Mutations in a nanobody designed against a PRC-barrel protein

The target was a PRC-barrel domain-containing protein from Xanthomonadales, possibly a single domain of it: MSLTEQLDLKDGETLRVDSSRQTGPLANIDITNYSVLDARGDVVGKVEYTEDMAIKGFKVTHKAVRTDLEGKTVLQKFW

The starting binder was a 121-residue nanobody (VHH): QVQLVESGGGLVQAGGSLRLSCAASGFTSSIYRMRWYRQAPGKEREWVAAIYTVDGNTYYADSVKGRFTISRDNAKNTVYLQMNSLKPEDTAVYYCNVKLLDILSDGSYYWGQGTQVTVSA

Modelled complex:
Amino acid sequence: MSLTEQLDLKDGETLRVDSSRQTGPLANIDITNYSVLDARGDVVGKVEYTEDMAIKGFKVTHKAVRTDLEGKTVLQKFW
Amino acid sequence: QVQLVESGGGLVQAGGSLRLSCAASGFTSSIYRMRWYRQAPGKEREWVAAIYTVDGNTYYADSVKGRFTISRDNAKNTVYLQMNSLKPEDTAVYYCNVKLLDILSDGSYYWGQGTQVTVSA
């Protein structure tokens, strides 16, 4: 299941990649920060997307946290 | 079909250098990041270095910091691992791992077949 399927995007909303970083005790976690853009291209929210690749077997688990412009969490998903 | 081809492995004496390459082709979307892993006989595969294409950030395992340098050729889908001051404990099969920038699927992660690096005392 994709990131966009997990988010409550309104019609015309899109994601823009802002930054990325690696973290975790064995450097096994990718974190991507997105802006949520409305149909006019204005930023209306943020998403922090975490992908955790297991060291053994390399299965990936996912976390997405969407916040509004005031930093309030409006959605959090794991899969 | 996505293909990753590692090359540049070989036998080298301690204190020597090697440069590994991972050439990537057949991708349907942009590459998000590339990593090197290694696996010594009888050990679990371990992470070595990473480069993120969005911002160019690089990361290194403590055991290789100051000795290894990861880089990419912007004109090619190729990542390099320059390995200097090699030690016998660097002996391993080195694997390239690629993640695509793909928000419409649940992740696209690819492994190469590996290239052997052997460092003799």

The site spanned the target's N-terminus, the strands carrying L15 to Q22, D30 to Y34, Y49 to M53 and V60 to H62, and nearby loops. Both chains are numbered sequentially, without an antibody numbering scheme. All structures and binding effects here were computed, not measured. Each round mutated the current lead, initially the starting binder, and was compared with it.

Round 1 introduced R35L/D55S/L104S, and predicted binding went down. The mutations removed a positive charge from CDR1, a negative charge from CDR2 and a hydrophobic side chain from CDR3. Neither this variant nor the starting binder could be placed reliably on the target, so contacts offered no explanation.

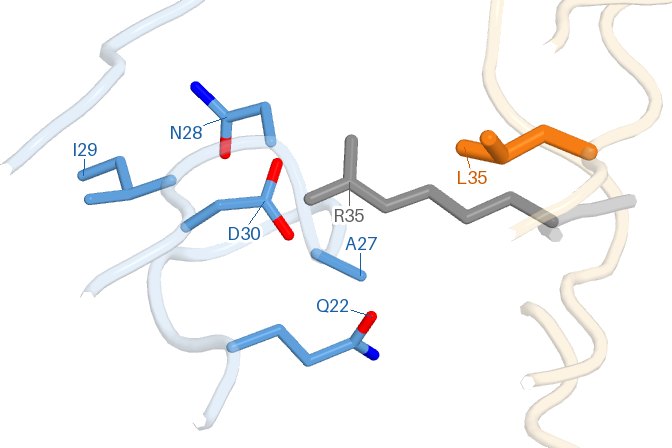
R35L near target Q22, A27 and D30, with the old side chain in gray, the new one in orange and target residues in blue. The close-ups each come from a single predicted structure, whose polar contacts are dashed; some don't hold up in repeat predictions, and the text doesn't count them.

When R35F was applied in round 2, modelled binding fell. An aromatic ring replaced the charged CDR1 side chain, and the binding position remained uncertain. The starting binder stayed the current lead.

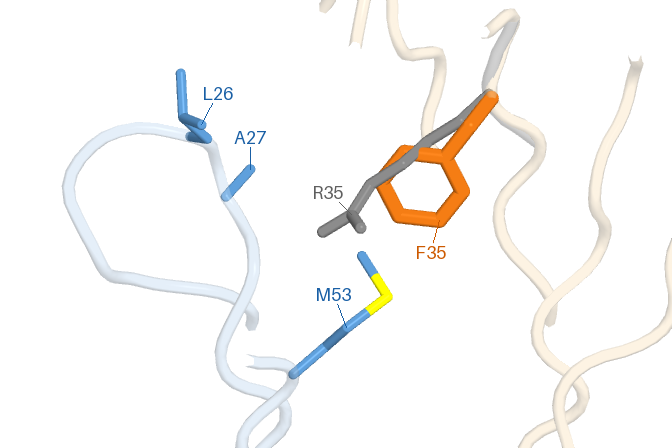
R35F near target L26, A27 and M53, with the old binder overlaid on the new pose.

In round 3, Y52F/G107S was expected to raise affinity, and it became the current lead. The complex now had a defined arrangement, with CDR2 residue F52, lacking the tyrosine hydroxyl, resting against target S20. S107 in CDR3 made no consistent contact, although replacing glycine may have stiffened the loop. This round could not separate the two effects.

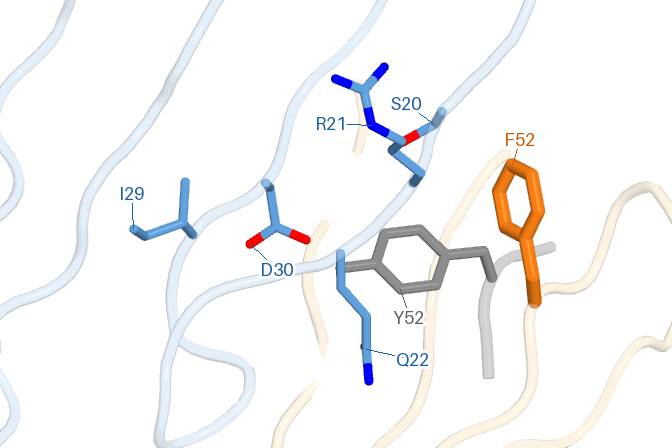
Y52F beside target S20, R21 and Q22.

Round 4 variant R33L/R35N/L104M showed a large predicted loss in affinity. In the current lead, CDR1 arginines R33 and R35 both formed salt bridges with target D30. R33 also hydrogen-bonded to target S20 and R35 to target Q22, whereas binder L104 only grazed the N-terminus. The variant had no dependable placement, plausibly because neutral side chains could not compensate the acidic D30.

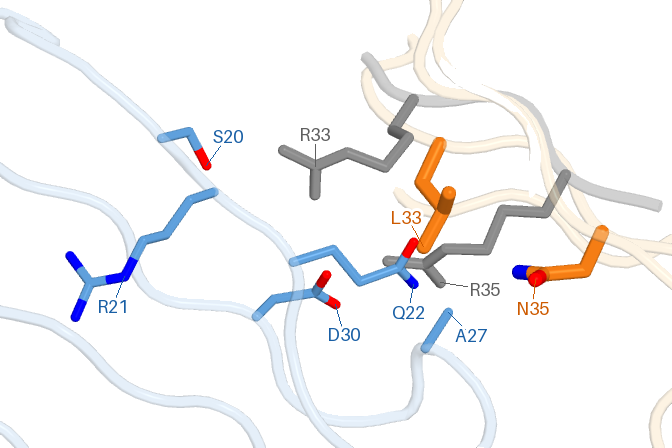
R33L and R35N near target S20, Q22 and D30.

For Y109L in round 5, computed binding dropped sharply. The CDR3 tyrosine had hydrogen-bonded to target D30 and lain against target D30, E51, M53 and V60. Leucine kept hydrophobic character but offered neither a flat ring nor a hydroxyl for this partly acidic, partly nonpolar patch, and the docking became uncertain.

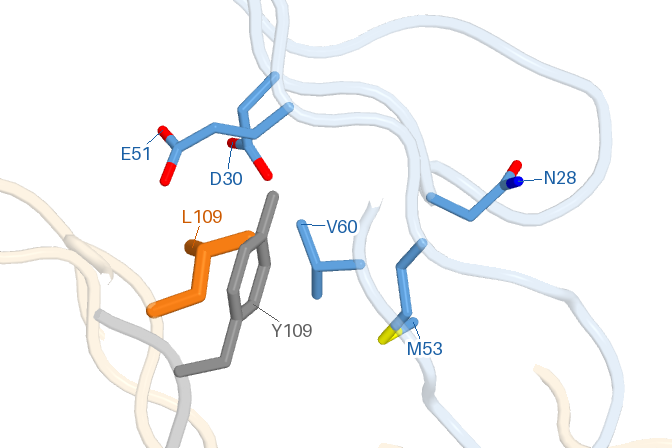
Y109L near target D30, E51, M53 and V60.

With Y109K applied in round 6, predicted binding also fell steeply. Lysine could in principle pair with target D30 or E51, but no reliable complex emerged. A flexible, charged chain was probably a poor substitute for a ring covering target M53 and V60.

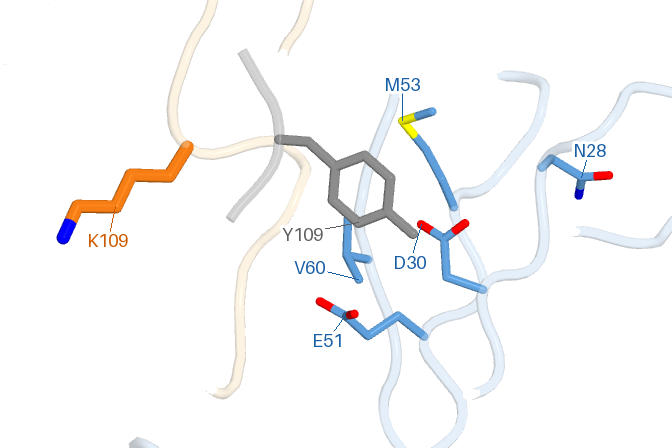
Y109K near target D30, E51, M53 and V60.

I103V, in round 7, was expected to leave affinity about the same. In CDR3, I103 had packed against target L3, L15 and Y34 and made a backbone hydrogen bond to target T4. The shorter valine kept no persistent contact, suggesting that these interactions were dispensable in this arrangement. The mutation was not retained.

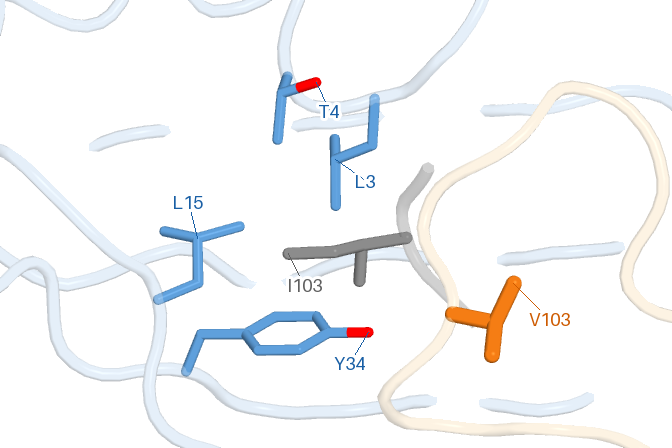
I103V near target L3, T4, L15 and Y34.

Round 8 variant R35S/K99R gave a modelled loss in affinity and could not be positioned with confidence. Serine lacked the reach and charge that R35 had used at target Q22 and D30. In CDR3, K99 had packed on target D30 and formed a salt bridge with target E51; arginine preserved the charge but altered its geometry. Either change could have been responsible.

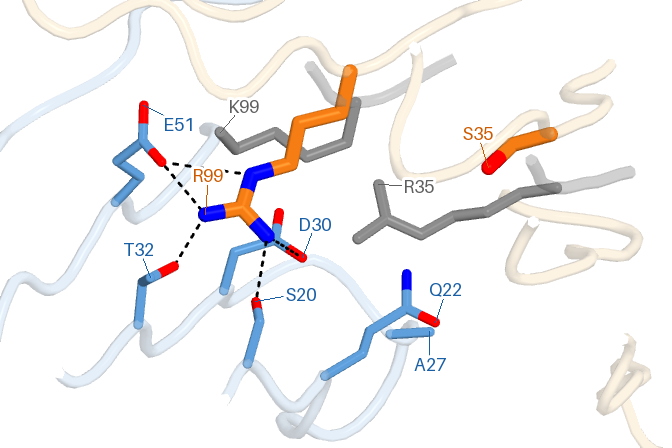
K99R and R35S near target Q22, D30 and E51.

Round 9 tested R33N/D106Y, and predicted binding held roughly steady. N33 kept a hydrogen bond to target S20 but gave up the salt bridge with target D30. In CDR3, Y106 traded hydrogen bonds to the backbone of target M1 and S2 for packing on S2, and removed a negative charge near target E5. Binder F52 also gained contact with target R21 and Q22. Gains and losses may have cancelled, and the current lead was kept.

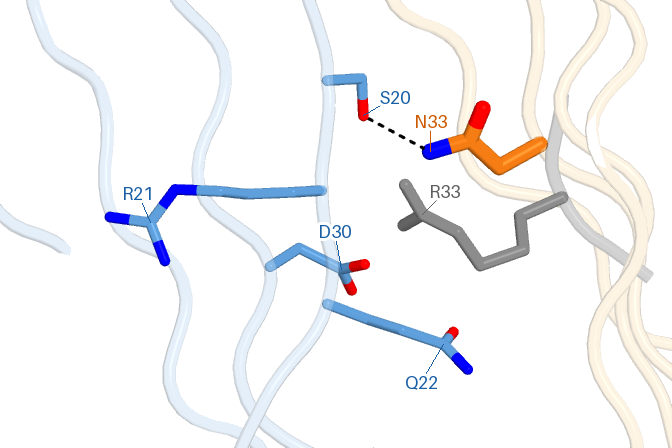
R33N near target S20, R21, Q22 and D30.

When I31L/I103L/Y109H was applied in round 10, computed binding declined. I31 in CDR1 had touched target V17, and I103 the hydrophobic patch around target L3. Both leucines changed side-chain branching, while histidine put a smaller, more polar ring at position 109. With the placement now uncertain, no single cause could be assigned.

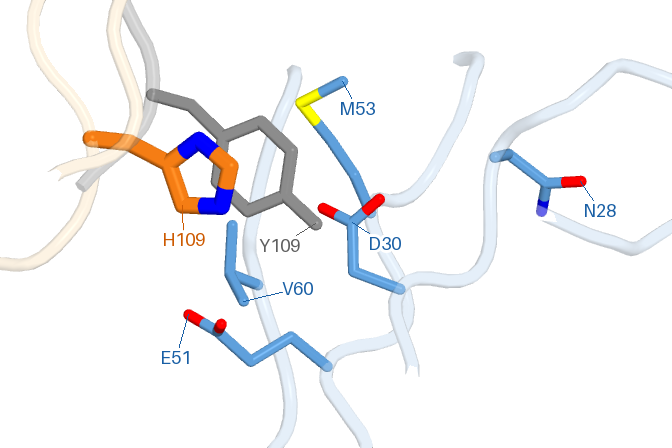
Y109H near target D30, E51, M53 and V60.

In round 11, Y109Q was expected to lower affinity. Glutamine can donate a hydrogen bond, as the tyrosine did to target D30, yet the model found no well-defined complex. Hydrogen-bonding capacity without the ring's packing surface appeared insufficient.

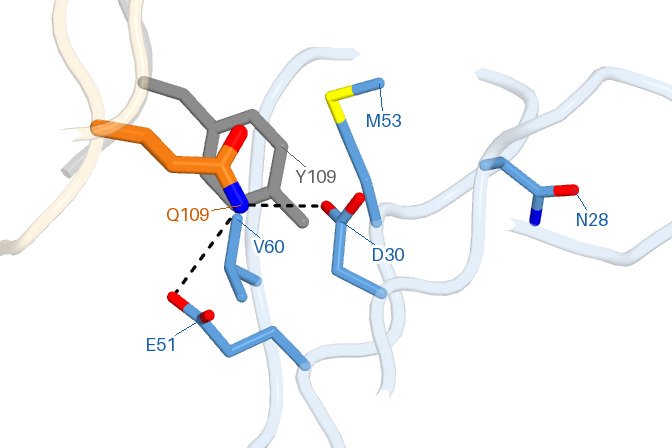
Y109Q near target D30, E51, M53 and V60.

Round 12 variant L101F showed a predicted gain in affinity and became the current lead. The CDR3 leucine had contacted only target S20, whereas phenylalanine also reached target V17 and T32, probably covering the strand surface more fully. Binder I31 lost its contact with target V17, and framework residue Y37 gained one with target I55.

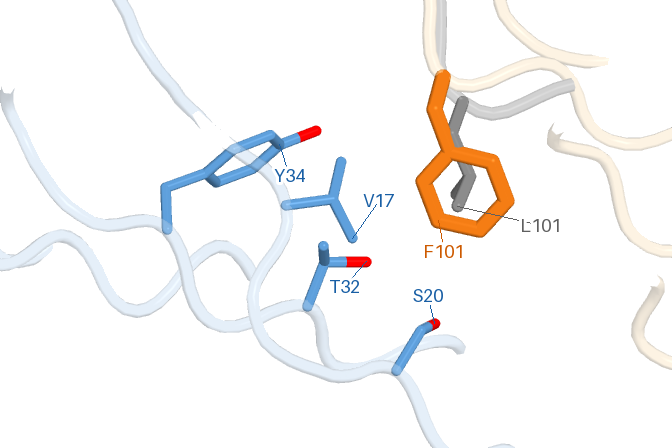
L101F among target V17, S20, T32 and Y34.

For R35M in round 13, modelled binding went down sharply. R35 had combined its salt bridge to target D30 with hydrogen bonds to target Q22 and the backbone of target A27. Methionine is long and flexible but has no charge or donor group, and the variant docked unreliably. This pointed to the charged tip as the important feature.

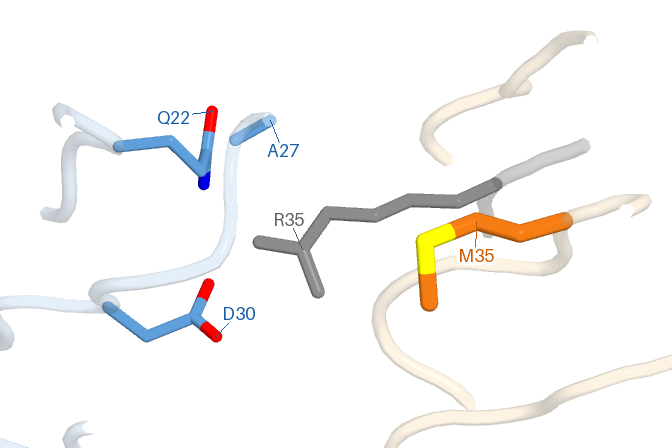
R35M near target Q22, A27 and D30.

With F52Y/S105K/Y109H applied in round 14, predicted binding fell heavily. Y52 gained hydrogen bonds to target Q22 and D30, but binder R33 lost its bonds to target S20. H109 still lay on target M53 and V60 but no longer reached target D30 or E51. K105 in CDR3, like the serine before it, only brushed target S2. The new hydrogen bonds apparently did not offset the losses.

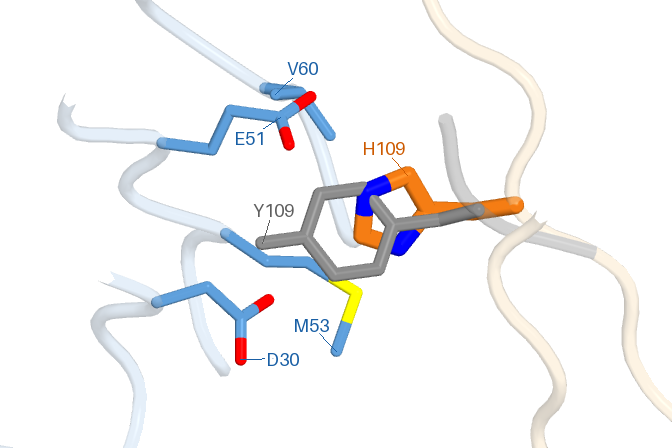
Y109H beside target D30, E51, M53 and V60.

Y109A, in round 15, was expected to lower affinity greatly. Truncation to a methyl group removed both the ring and the hydroxyl, leaving no trustworthy binding position. Together with the other replacements, this suggested that the site needed tyrosine's combination of broad packing and hydrogen bonding.

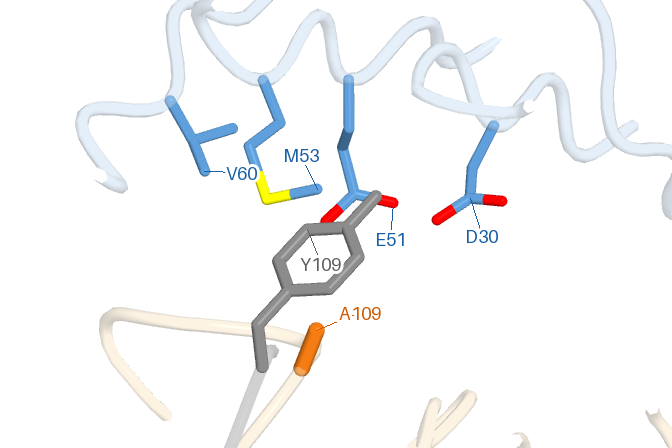
Y109A near target D30, E51, M53 and V60.

Round 16 variant F101N/L104I/D106Y gave a large computed loss in affinity. N101 hydrogen-bonded to target T32 but lost the ring's packing on target V17, S20 and T32. I104 met target T4 more loosely than leucine had, and Y106 lay on target M1 and S2 without the aspartate's hydrogen bond. Reduced hydrophobic coverage was a plausible cause, although no mutation was isolated.

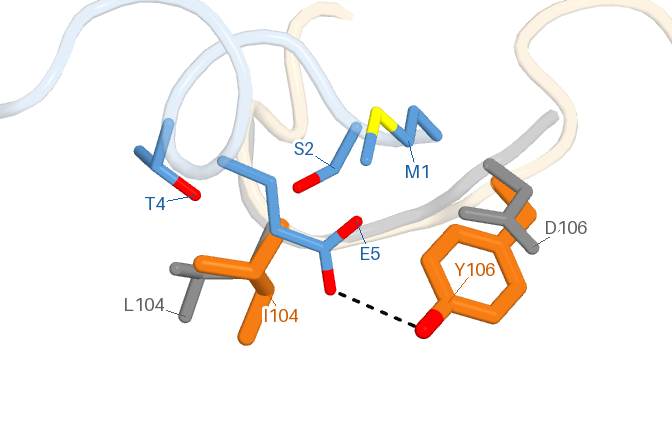
D106Y and L104I near target M1, S2, T4 and E5.

Round 17 tested F52Y alone, and predicted binding dropped steeply. F52 had rested on target S20, and restoring the hydroxyl left the complex poorly defined. The extra polar group may have disturbed the neighboring interactions, consistent with the R33 bonds lost in round 14. The result also supported a role for Y52F in the round 3 gain.

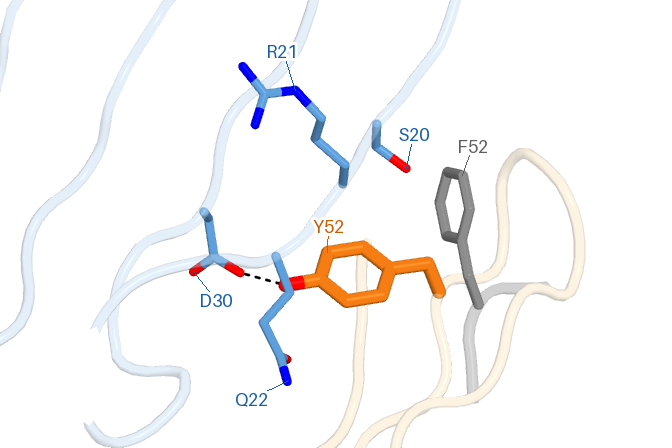
F52Y near target S20, R21, Q22 and D30.

When V54L was applied in round 18, modelled binding rose, and the variant became the current lead. The CDR2 valine had made no lasting contact, while the longer leucine just reached target V17 and D18. Binder R33 lost its packing on target Q22. These small changes did not clearly explain the gain.

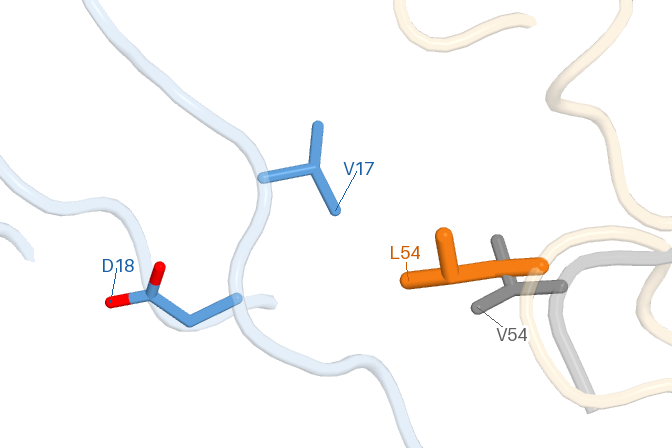
V54L near target V17 and D18.

In round 19, R35K/F101L/L104P was expected to raise affinity, and it was adopted. The binder shifted on the target. K35 kept the salt bridge with target D30 and the hydrogen bond to target Q22, though not the bond to target A27. L101 gave up the ring's packing but formed a backbone hydrogen bond to target Y34. P104 packed against target L3, T4, L15 and Y34, where leucine had reached only T4. Binder R33 left target S20 and gained a salt bridge with target E51. Proline may have shaped CDR3 to fit the hydrophobic patch, but the mutations were not tested separately.

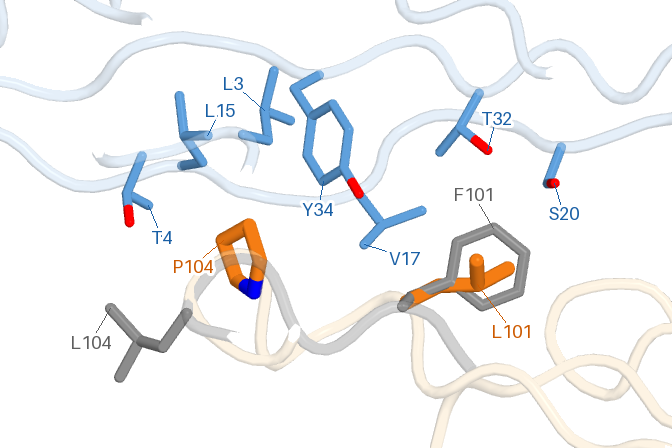
F101L and L104P near target L3, T4, L15, V17 and Y34.

The round 19 variant was the best design overall, with a confidently modelled interface and far better predicted binding than the start. It carried R35K/Y52F/V54L/L104P/G107S, position 101 having returned to leucine.

Its sequence was: QVQLVESGGGLVQAGGSLRLSCAASGFTSSIYRMKWYRQAPGKEREWVAAIFTLDGNTYYADSVKGRFTISRDNAKNTVYLQMNSLKPEDTAVYYCNVKLLDIPSDSSYYWGQGTQVTVSA

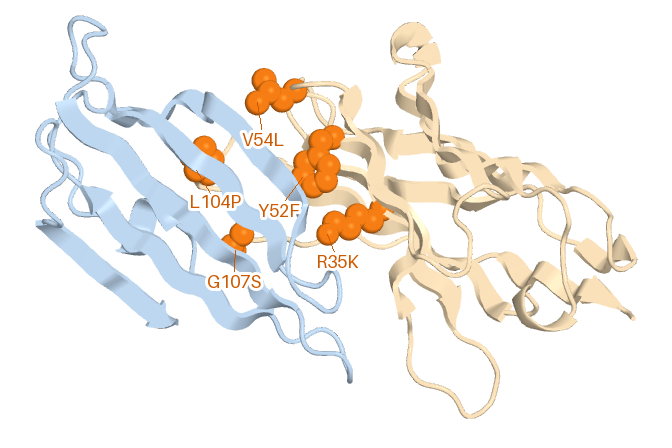
The whole final complex, with the target in pale blue, the binder in pale orange and side chains differing from the start as orange spheres.

Overall, the predictions favored a binder that met the target's acidic center with positive charge and packed against the surfaces around it. Binder position 35 needed arginine or lysine facing target D30 and Q22. R33 paired with target D30 and E51, although asparagine was tolerated there alongside D106Y. Position 109 favored tyrosine, which in the best design hydrogen-bonded to target E51 and packed on target V60 and H62. Position 52 favored phenylalanine against target S20 to Q22.

Around this core, the predictions favored leucine at binder position 54 and a nonpolar residue at 101, with phenylalanine or leucine fitting different poses. In the best design, P104 covered the patch formed by target L3, L15 and Y34, while framework residues Y37, E44, R45 and W111 extended the interface over target M53, I55, K56 and F58. The changes to avoid were a neutral side chain at binder position 35, a return to tyrosine at 52 and any of the tested replacements for Y109.